An isoleucine, set between a glycine and a histidine in a surface loop, gives this binding site a hydrophobic center amid many lysines. The target is a blue (type 1) copper domain-containing protein from Rhodospirillales, and the design is a 75-residue minibinder.

Target sequence: MKYFGFKASTGAAALVAVGGLGAISAFASTSHVISQAEKAFSTKKMEVAVGDSITFVNDDKVKHNIVIKKMDVSSGIQKPGEKIDVLFDKNGKFKVRCGIHPKMKVTVVVK

Starting binder sequence: QFYFYDYFKGKLIYYSFDEPTVEQMYKEYIEEEAKKNGKELPTELTPEVMQEFMKNHMRKVMEEDAKDELEELQQ

Computed backbone of the complex, before any changes:
């Protein structure tokens, strides 16, 4: 593994989408969505369960990115319309920020 | 790509921007300064302007990080 922490590379393998049937709840995790528009996240706070993921969608006309200091996540650049998926697999409170727009942030509480 | 070398190696991995992205950031900055303060800044992004702009940008990032850490300690 390189010296740089990679976004979601250590946690992305656990993203599990369940296709269609209620009988497979044991492998289900929830994927949440946060939109980035008008240089803001669509919410200021979100609570998710351990093992859930969040899809960050750039619904803005400018570039953004996703930085989560406590998880060593630094995404690449999100062009308008691009998405970044982040797995939250540890309890805690994580500040998610745009490195391009430093005041743009959302708090994710993972329980 | 722009990497910021600071006292703490971990901060290098937070911010890696390509030149077109820095151009967007600078255009947003000069537009905001013109609106808020009536300030006319150079429109050409020379290497010297870019270095100064990105240095100040990273200072703002560190200030926001410090505010967050202080708030966590006070809870």
């Amino acid at each position: 593994m390189k010296y740089f922490g990679f976004k979601a590379s250590t946690g992305a393998a656990a993203l599990v989408a369940v296709g269609g049937l209620g009988a497979i709840s044991a492998f289900a995790s929830t994927s949440h969505v946060i939109s980035q528009a008008e240089k803001a996240f669509s919410t200021k706070k979100m609570e998710v369960a351990v093992g859930d993921s969040i899809t960050f969608v750039n619904d803005d006309k400018v570039k953004h990115n996703i930085v989560i200091k406590k998880m060593d996540v630094s995404s690449g650049i999100q062009k308008p319309g691009e998405k970044i998926d982040v797995l939250f697999d540890k309890n805690g409170k994580f500040k998610v920020r745009c490195g391009i727009h430093p005041k743009m942030k959302v708090t994710v509480v993972v329980k | 790509q722009f990497y910021f070398y600071d006292y703490f190696k971990g901060k290098l991995i937070y911010y890696s921007f390509d030149e077109p992205t820095v151009e967007q950031m600078y255009k947003e900055y000069i537009e905001e300064e013109a609106k808020k303060n009536g300030k006319e800044l150079p429109t050409e992004l020379t290497p010297e302007v870019m270095q100064e702009f990105m240095k100040n940008h990273m200072r703002k990032v560190m200030e926001e990080d410090a505010k967050d850490e202080l708030e966590e300690l006070q809870q």

Every structure and every effect on binding here is a computed prediction, not a measurement.

At the start, binder F17, T21, M25 and H57 surround that isoleucine, target I100. The binder's second strand runs past target V67 and S74, its first helix reaches target K39 and K63, and its second helix turns acidic side chains toward target K95, R97 and K105. Each trial mutates the best binder so far, called the working design.

## Trial 1: F8Y and I13F

The binder bearing F8Y and I13F is predicted to engage the target more tightly than the starting design does. Neither original residue makes a steady contact. Now Y8, on the binder's first strand, rests against target K69 and K70, while F13, on the second, covers target V67, K69, D72, V73 and S74. The broad ring plausibly reaches a surface that isoleucine cannot, though the credit cannot be divided. Both mutations enter the working design.

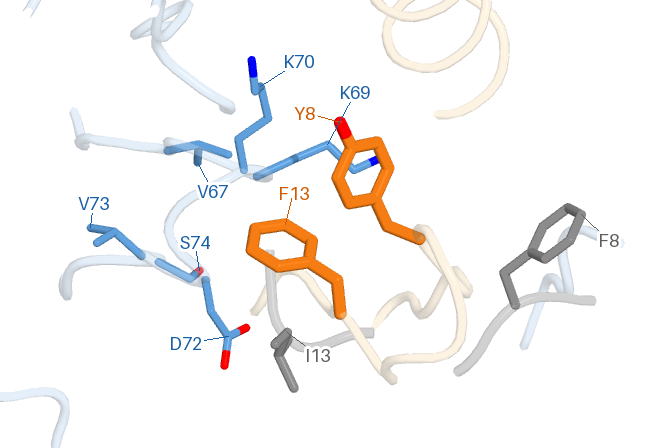
I13F and F8Y near target V67, K69, K70 and S74, with the old binder laid onto the new pose, old side chains gray, new ones orange and target residues blue. Throughout, dashed lines are the polar contacts of just the one model drawn; the text goes by what most predictions agree on, which may be fewer bonds.

## Trial 2: Y7L

In this model, Y7L appears to leave the binder about as good at binding the target. Neither tyrosine nor leucine at this first-strand position touches the target steadily. A salt bridge appears between binder E72 and target K70 without evident benefit, and the working design keeps Y7.

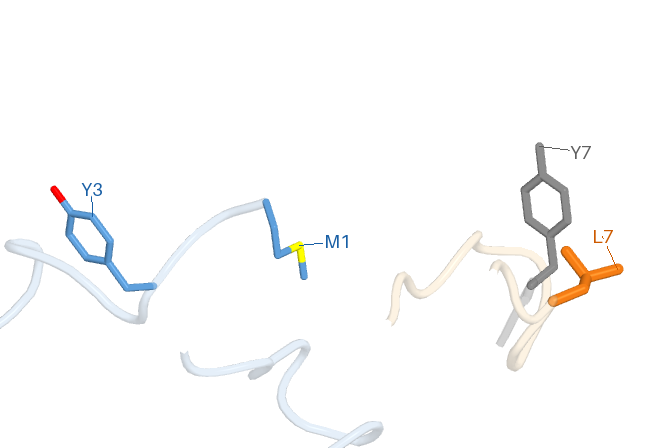
Y7L with target M1 and Y3.

## Trial 3: D6E

Introducing D6E into the binder raises its predicted affinity. Both acids form a salt bridge from the first strand to target K69, and glutamate's extra methylene may allow a more comfortable geometry. Elsewhere, binder E64 gains a backbone hydrogen bond to target R97 and binder D68 loses its bridge to target K95, so the contacts do not settle the cause. D6E is carried forward.

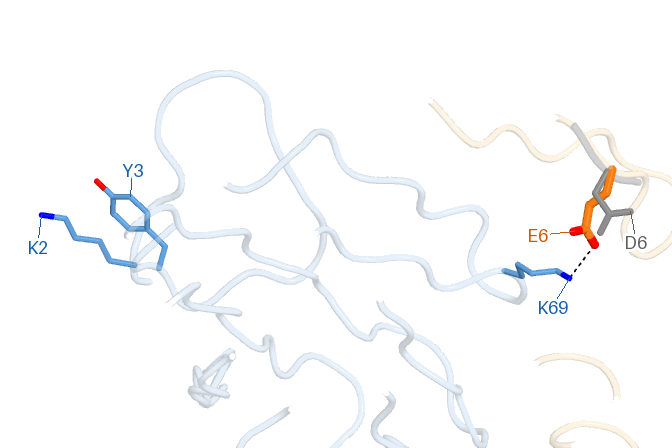
D6E with target K2, Y3 and K69.

## Trial 4: D18E and Q24M

The computed effect of D18E with Q24M is unfavorable. Binder loop residue 18 gives up only a glancing contact. In the first helix, Q24 lies against target V62 and K63 and hydrogen-bonds to the latter's backbone; methionine, lacking the amide, keeps only the K63 packing. The binder also shifts, taking its F17 and T21 off target I100. The lost amide is a plausible cause, and neither mutation is kept.

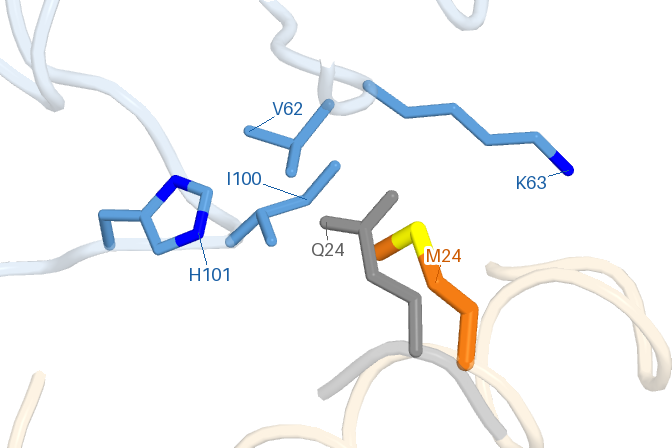
Q24M with target V62, K63, I100 and H101.

## Trial 5: E28R

On this prediction, E28R would make binding weaker. E28, in the binder's first helix, forms a salt bridge with target K39 and a hydrogen bond with target H101. Arginine loses both and brings a positive charge close to the lysine. Nearby, binder Q24 lets go of target V62 and K63. The working design keeps E28.

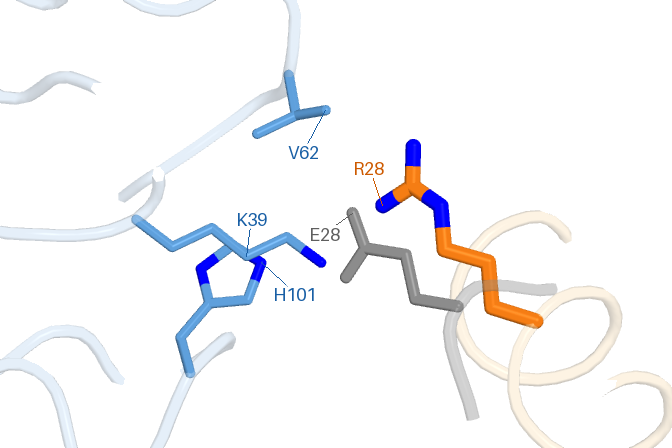
E28R with target K39, V62 and H101.

## Trial 6: Y14P and S16K

With Y14P and S16K, the binder is expected to engage the target more tightly than the working design does. Both sit in the second strand. Proline preserves the backbone hydrogen bond to target S74, presumably through its carbonyl, since it has no amide hydrogen.

Where binder S16 only grazes target I77, K16 lies along target S74 and G76, hydrogen-bonds to the S74 backbone and makes a backbone hydrogen bond to target N65. That suggests a benefit from lysine's reach, although the mutations are not tested separately. Both are carried forward.

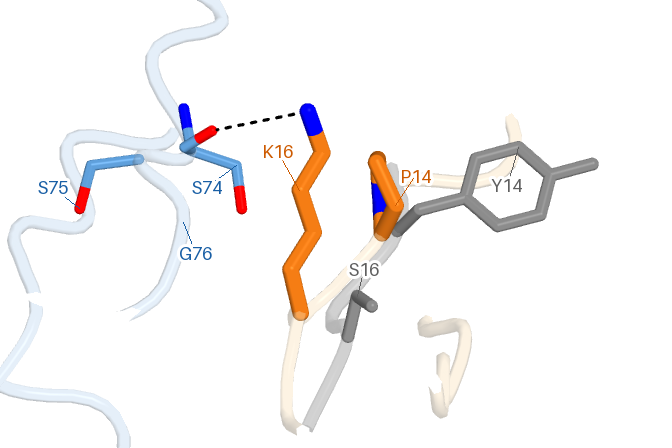
S16K and Y14P with target S74, S75 and G76.

## Trial 7: P14H and D18Y

In this model, P14H and D18Y appear to leave the binder far worse at binding. Beforehand, binder P14 bonds through its backbone to target S74, and binder D18 just brushes target I77. The variant cannot be placed reliably on the target, so its contacts offer no explanation. Both mutations are dropped.

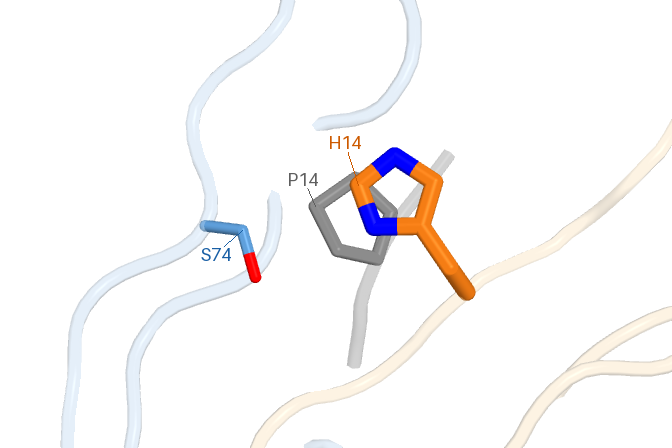
P14H near target S74, with the variant laid onto the earlier design's pose.

## Trial 8: E28R and D65E

Introducing E28R and D65E keeps predicted affinity about the same. Binder position 28 again loses target K39 and H101, but this time arginine makes no close approach to the lysine. In the second helix, binder E65 keeps the salt bridge to target K69 and touches target R97 without bridging it. Avoided repulsion, compensation by D65E or the changed second strand could each explain the contrast with trial 5. The working design stays as it is.

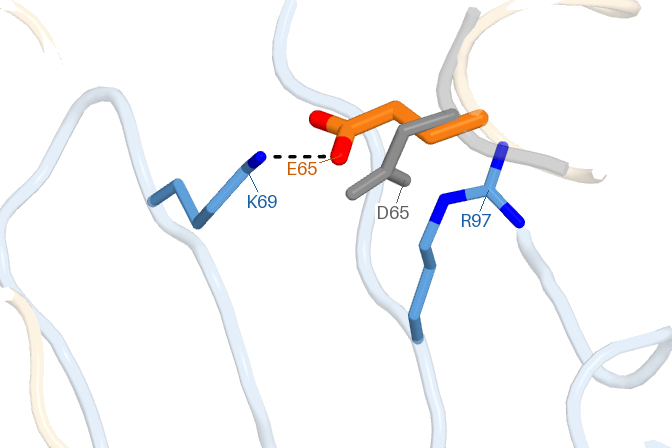
D65E with target K69 and R97.

## Trial 9: K16V and D65L

The predicted effect of K16V with D65L is strongly unfavorable. Valine retains contact with target G76 but loses the hydrogen bonds to target N65 and S74. Leucine rests on target K69 and R97 but cannot pair with their charges as aspartate does. Both changes remove polar interactions, so either could contribute, and neither is kept.

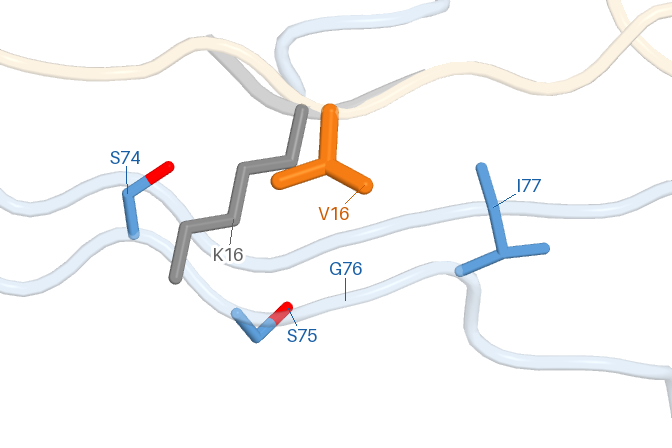
K16V with target S74, S75, G76 and I77.

## Trial 10: F13S and V61S

On this prediction, F13S and V61S would make binding much weaker. Serine at binder position 13 abandons the whole patch under the ring, while at 61, in the second helix, it still touches target P102 and adds a backbone hydrogen bond to target R97. The binder shifts, and its hydrogen bonds to target S74 break. Losing the ring seems the likelier cause. The pair is discarded.

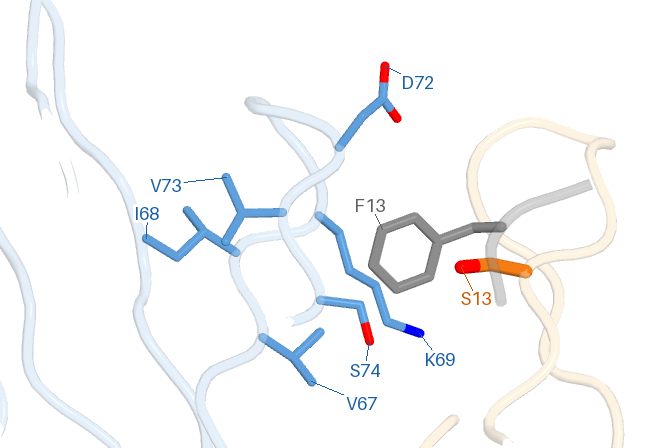
F13S with target V67, K69, D72, V73 and S74.

## Trial 11: E6A and E28D

The binder bearing E6A and E28D is predicted to hold the target less tightly than the working design does. Alanine forfeits the salt bridge to target K69. Aspartate keeps its charge but is apparently too short to reach target K39 and H101, so even a conservative swap can erase contacts. Both glutamates stay.

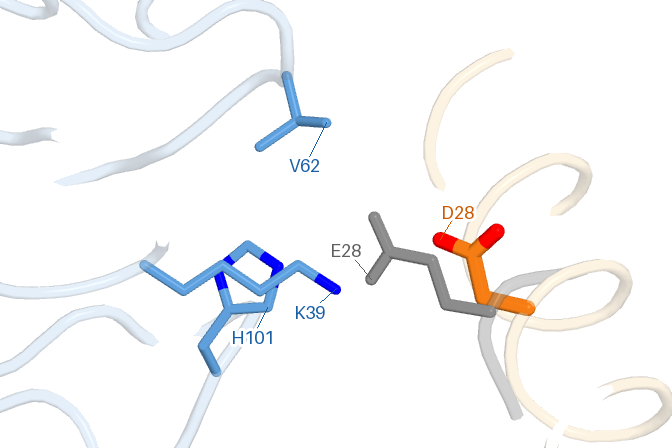
E28D with target K39, V62 and H101.

## Trial 12: I30L

In this model, I30L appears to leave binding essentially unchanged. Neither isomer at this first-helix position has a lasting contact with the target, which fits the neutral result. The working design retains I30.

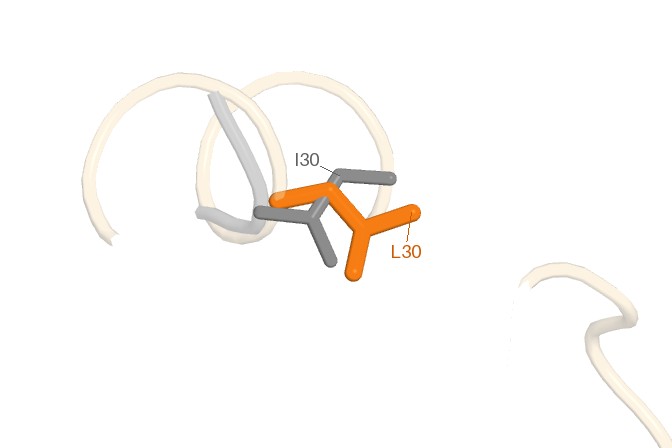
I30L, with no target residue close enough to be drawn.

## Trial 13: D68E

Introducing D68E lowers the binder's predicted affinity. From the second helix, aspartate forms salt bridges with target R97 and K105. Glutamate still lies against target K95 and K105 but bridges only to R97. The lengthening that helps at binder position 6 seems here to carry the charge away from the spot where both partners can share it. The binder keeps D68.

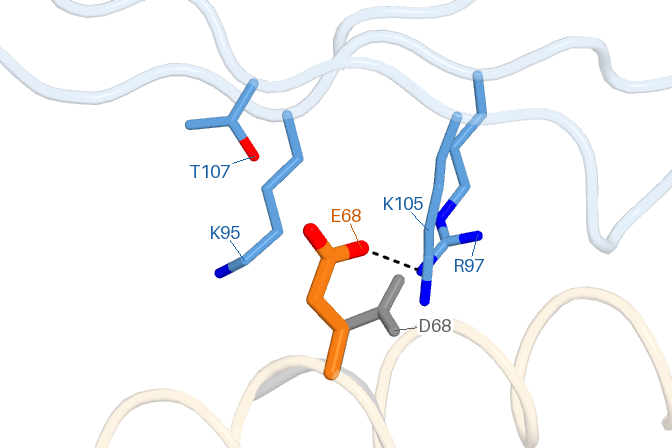
D68E with target K95, R97 and K105, the old binder laid onto the new pose.

## Trial 14: P14D and E28G

The computed effect of P14D with E28G is strongly unfavorable. Binder position 14 leaves target S74 for a backbone hydrogen bond and salt bridge with target K69, and in the shifted complex binder E6 and Y8 lose that lysine. Glycine gives up the links to target K39 and H101 and may also loosen the first helix. A new salt bridge can thus accompany a large net loss. Neither mutation is kept.

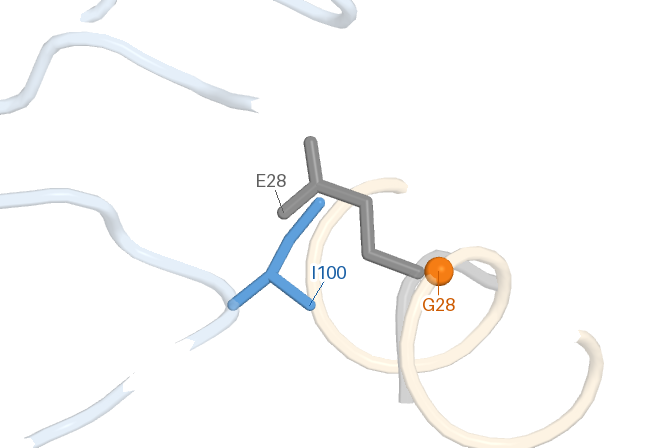
E28G near target I100, the old binder laid onto the new pose.

## Trial 15: K60Q and D65Y

On this prediction, K60Q and D65Y would weaken binding. Both second-helix positions gain contacts: glutamine settles against target P102, which lysine only skims, and tyrosine lies on target V67, K69 and R97 and hydrogen-bonds to the V67 backbone. However, the aspartate's salt bridges to target K69 and R97 disappear, and the added packing may not repay that loss. The working design is unchanged.

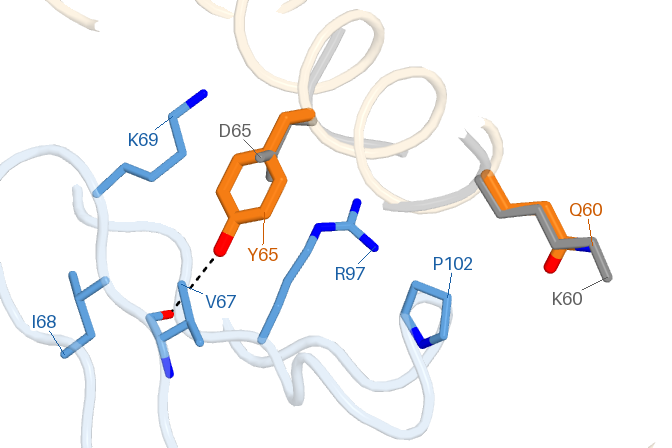
D65Y and K60Q with target V67, K69, R97 and P102, the old binder laid onto the new pose.

## Trial 16: F13W and K16A

The binder bearing F13W and K16A is expected to engage the target far less tightly than the working design does. Tryptophan, though larger, touches only target K69 and D72, leaving V67, V73 and S74. Alanine loses the hydrogen bonds to target N65 and S74. The second strand's grip thus appears to loosen at both positions, and the pair is dropped.

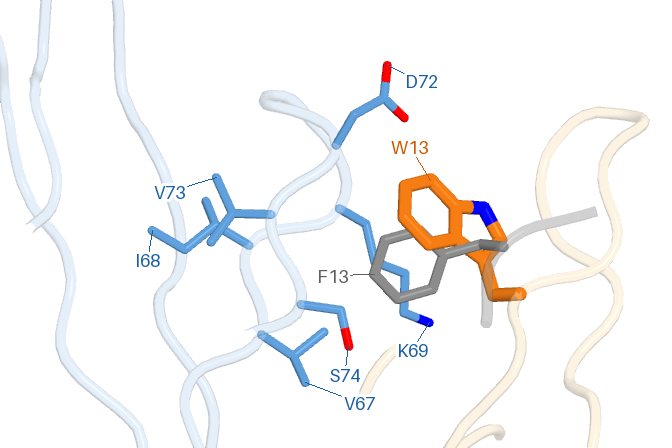
F13W with target V67, K69, D72, V73 and S74.

## Trial 17: K16E and E64M

In this model, K16E and E64M appear to leave the binder worse at binding. In the second helix, methionine preserves the packing against target P102 and K103, though it removes a negative charge near a basic surface. Glutamate at binder position 16 touches target G76 and I77 but lacks the hydrogen bonds seen with lysine, a loss shared with valine and alanine. Neither mutation is carried forward.

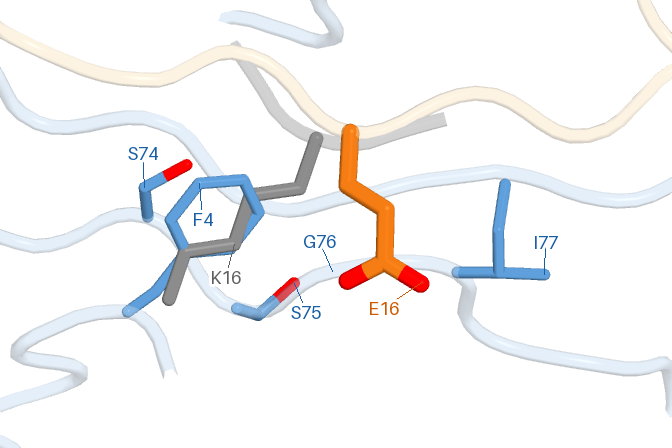
K16E with target S74, S75, G76 and I77.

## Trial 18: D18A and H57L

Introducing D18A and H57L sharply lowers predicted affinity. In the working design, second-helix H57 sits against target I100 and P102 and hydrogen-bonds to the backbone of target G99, while binder D18 hardly meets the target. Leucine's side chain cannot make that bond, but with no dependable placement for the variant, the cause remains uncertain. Both original residues stay.

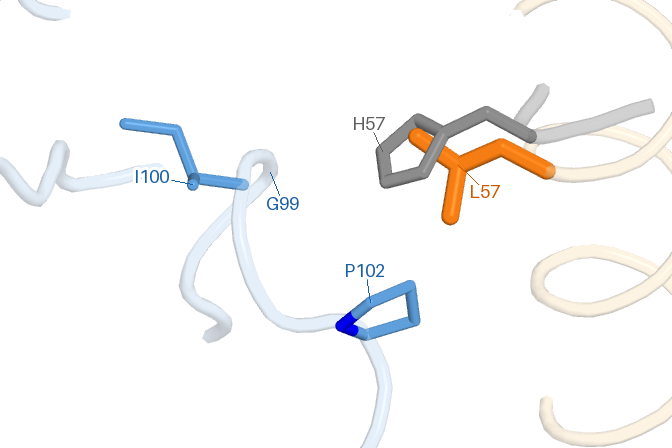
H57L with target G99, I100 and P102, the variant laid onto the earlier design's pose.

## Trial 19: Y15W and E72M

The predicted effect of Y15W with E72M is roughly neutral. On the second strand, tryptophan extends tyrosine's contact with target V67 to target K69, R97 and G99. In the second helix, methionine trades a salt bridge with target K95 for packing against target K93 and K95. Gains and losses may cancel, or both may be small. Neither mutation is adopted.

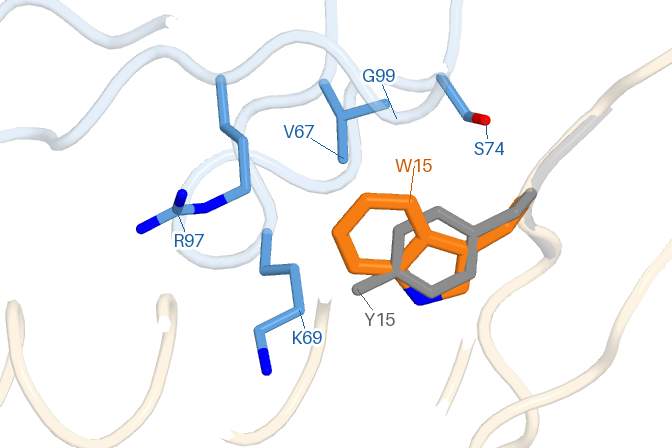
Y15W with target V67, K69, R97 and G99.

## What the target wants

The best design overall is the one from trial 6, carrying D6E, F8Y, I13F, Y14P and S16K. It is predicted to bind far better than the start, and its interface is modelled with confidence.

Final binder sequence: QFYFYEYYKGKLFPYKFDEPTVEQMYKEYIEEEAKKNGKELPTELTPEVMQEFMKNHMRKVMEEDAKDELEELQQ

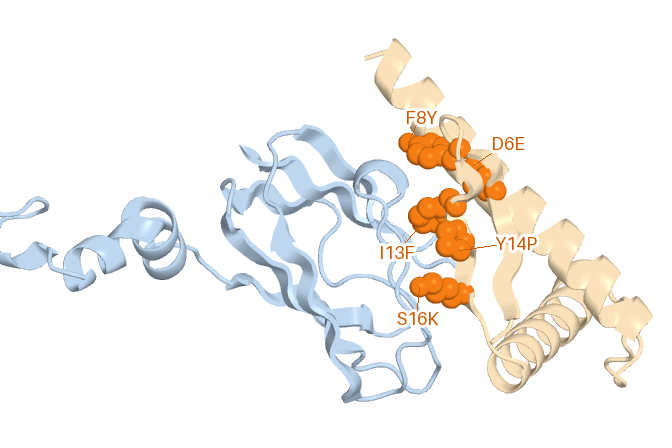
The whole final complex, with the target pale blue, the binder pale orange and side chains that differ from the start as orange spheres.

The predictions favor a binder that encloses the hydrophobic loop and extends along the neighboring surface. Binder F17, T21, M25, H57 and V61 cover target I100 and P102, although the first three are never varied. On the binder's second strand, the favored arrangement has phenylalanine at 13, a backbone hydrogen bond from 14 to target S74, and a long hydrogen-bond donor, lysine, at 16. Every replacement of F13 or K16 fares worse, though always alongside another mutation.

Around this center, the predictions favor acids of suitable length: binder E6 for target K69, binder E28 for target K39 and H101, binder D65 for target K69 and R97, and binder D68 for target R97 and K105. An amide at binder position 24 suits the backbone of target K63. The case for E28 is qualified, since arginine is tolerated there in a later design that also carries D65E.

The predictions disfavor variants that remove the acid at binder position 65, lengthen the one at 68, or swap the hydrogen-bonding side chains at 16, 24 or 57 for hydrophobic ones, though only the change at 68 is tested alone. Extra bulk brings no predicted gain here when it comes at the price of a salt bridge.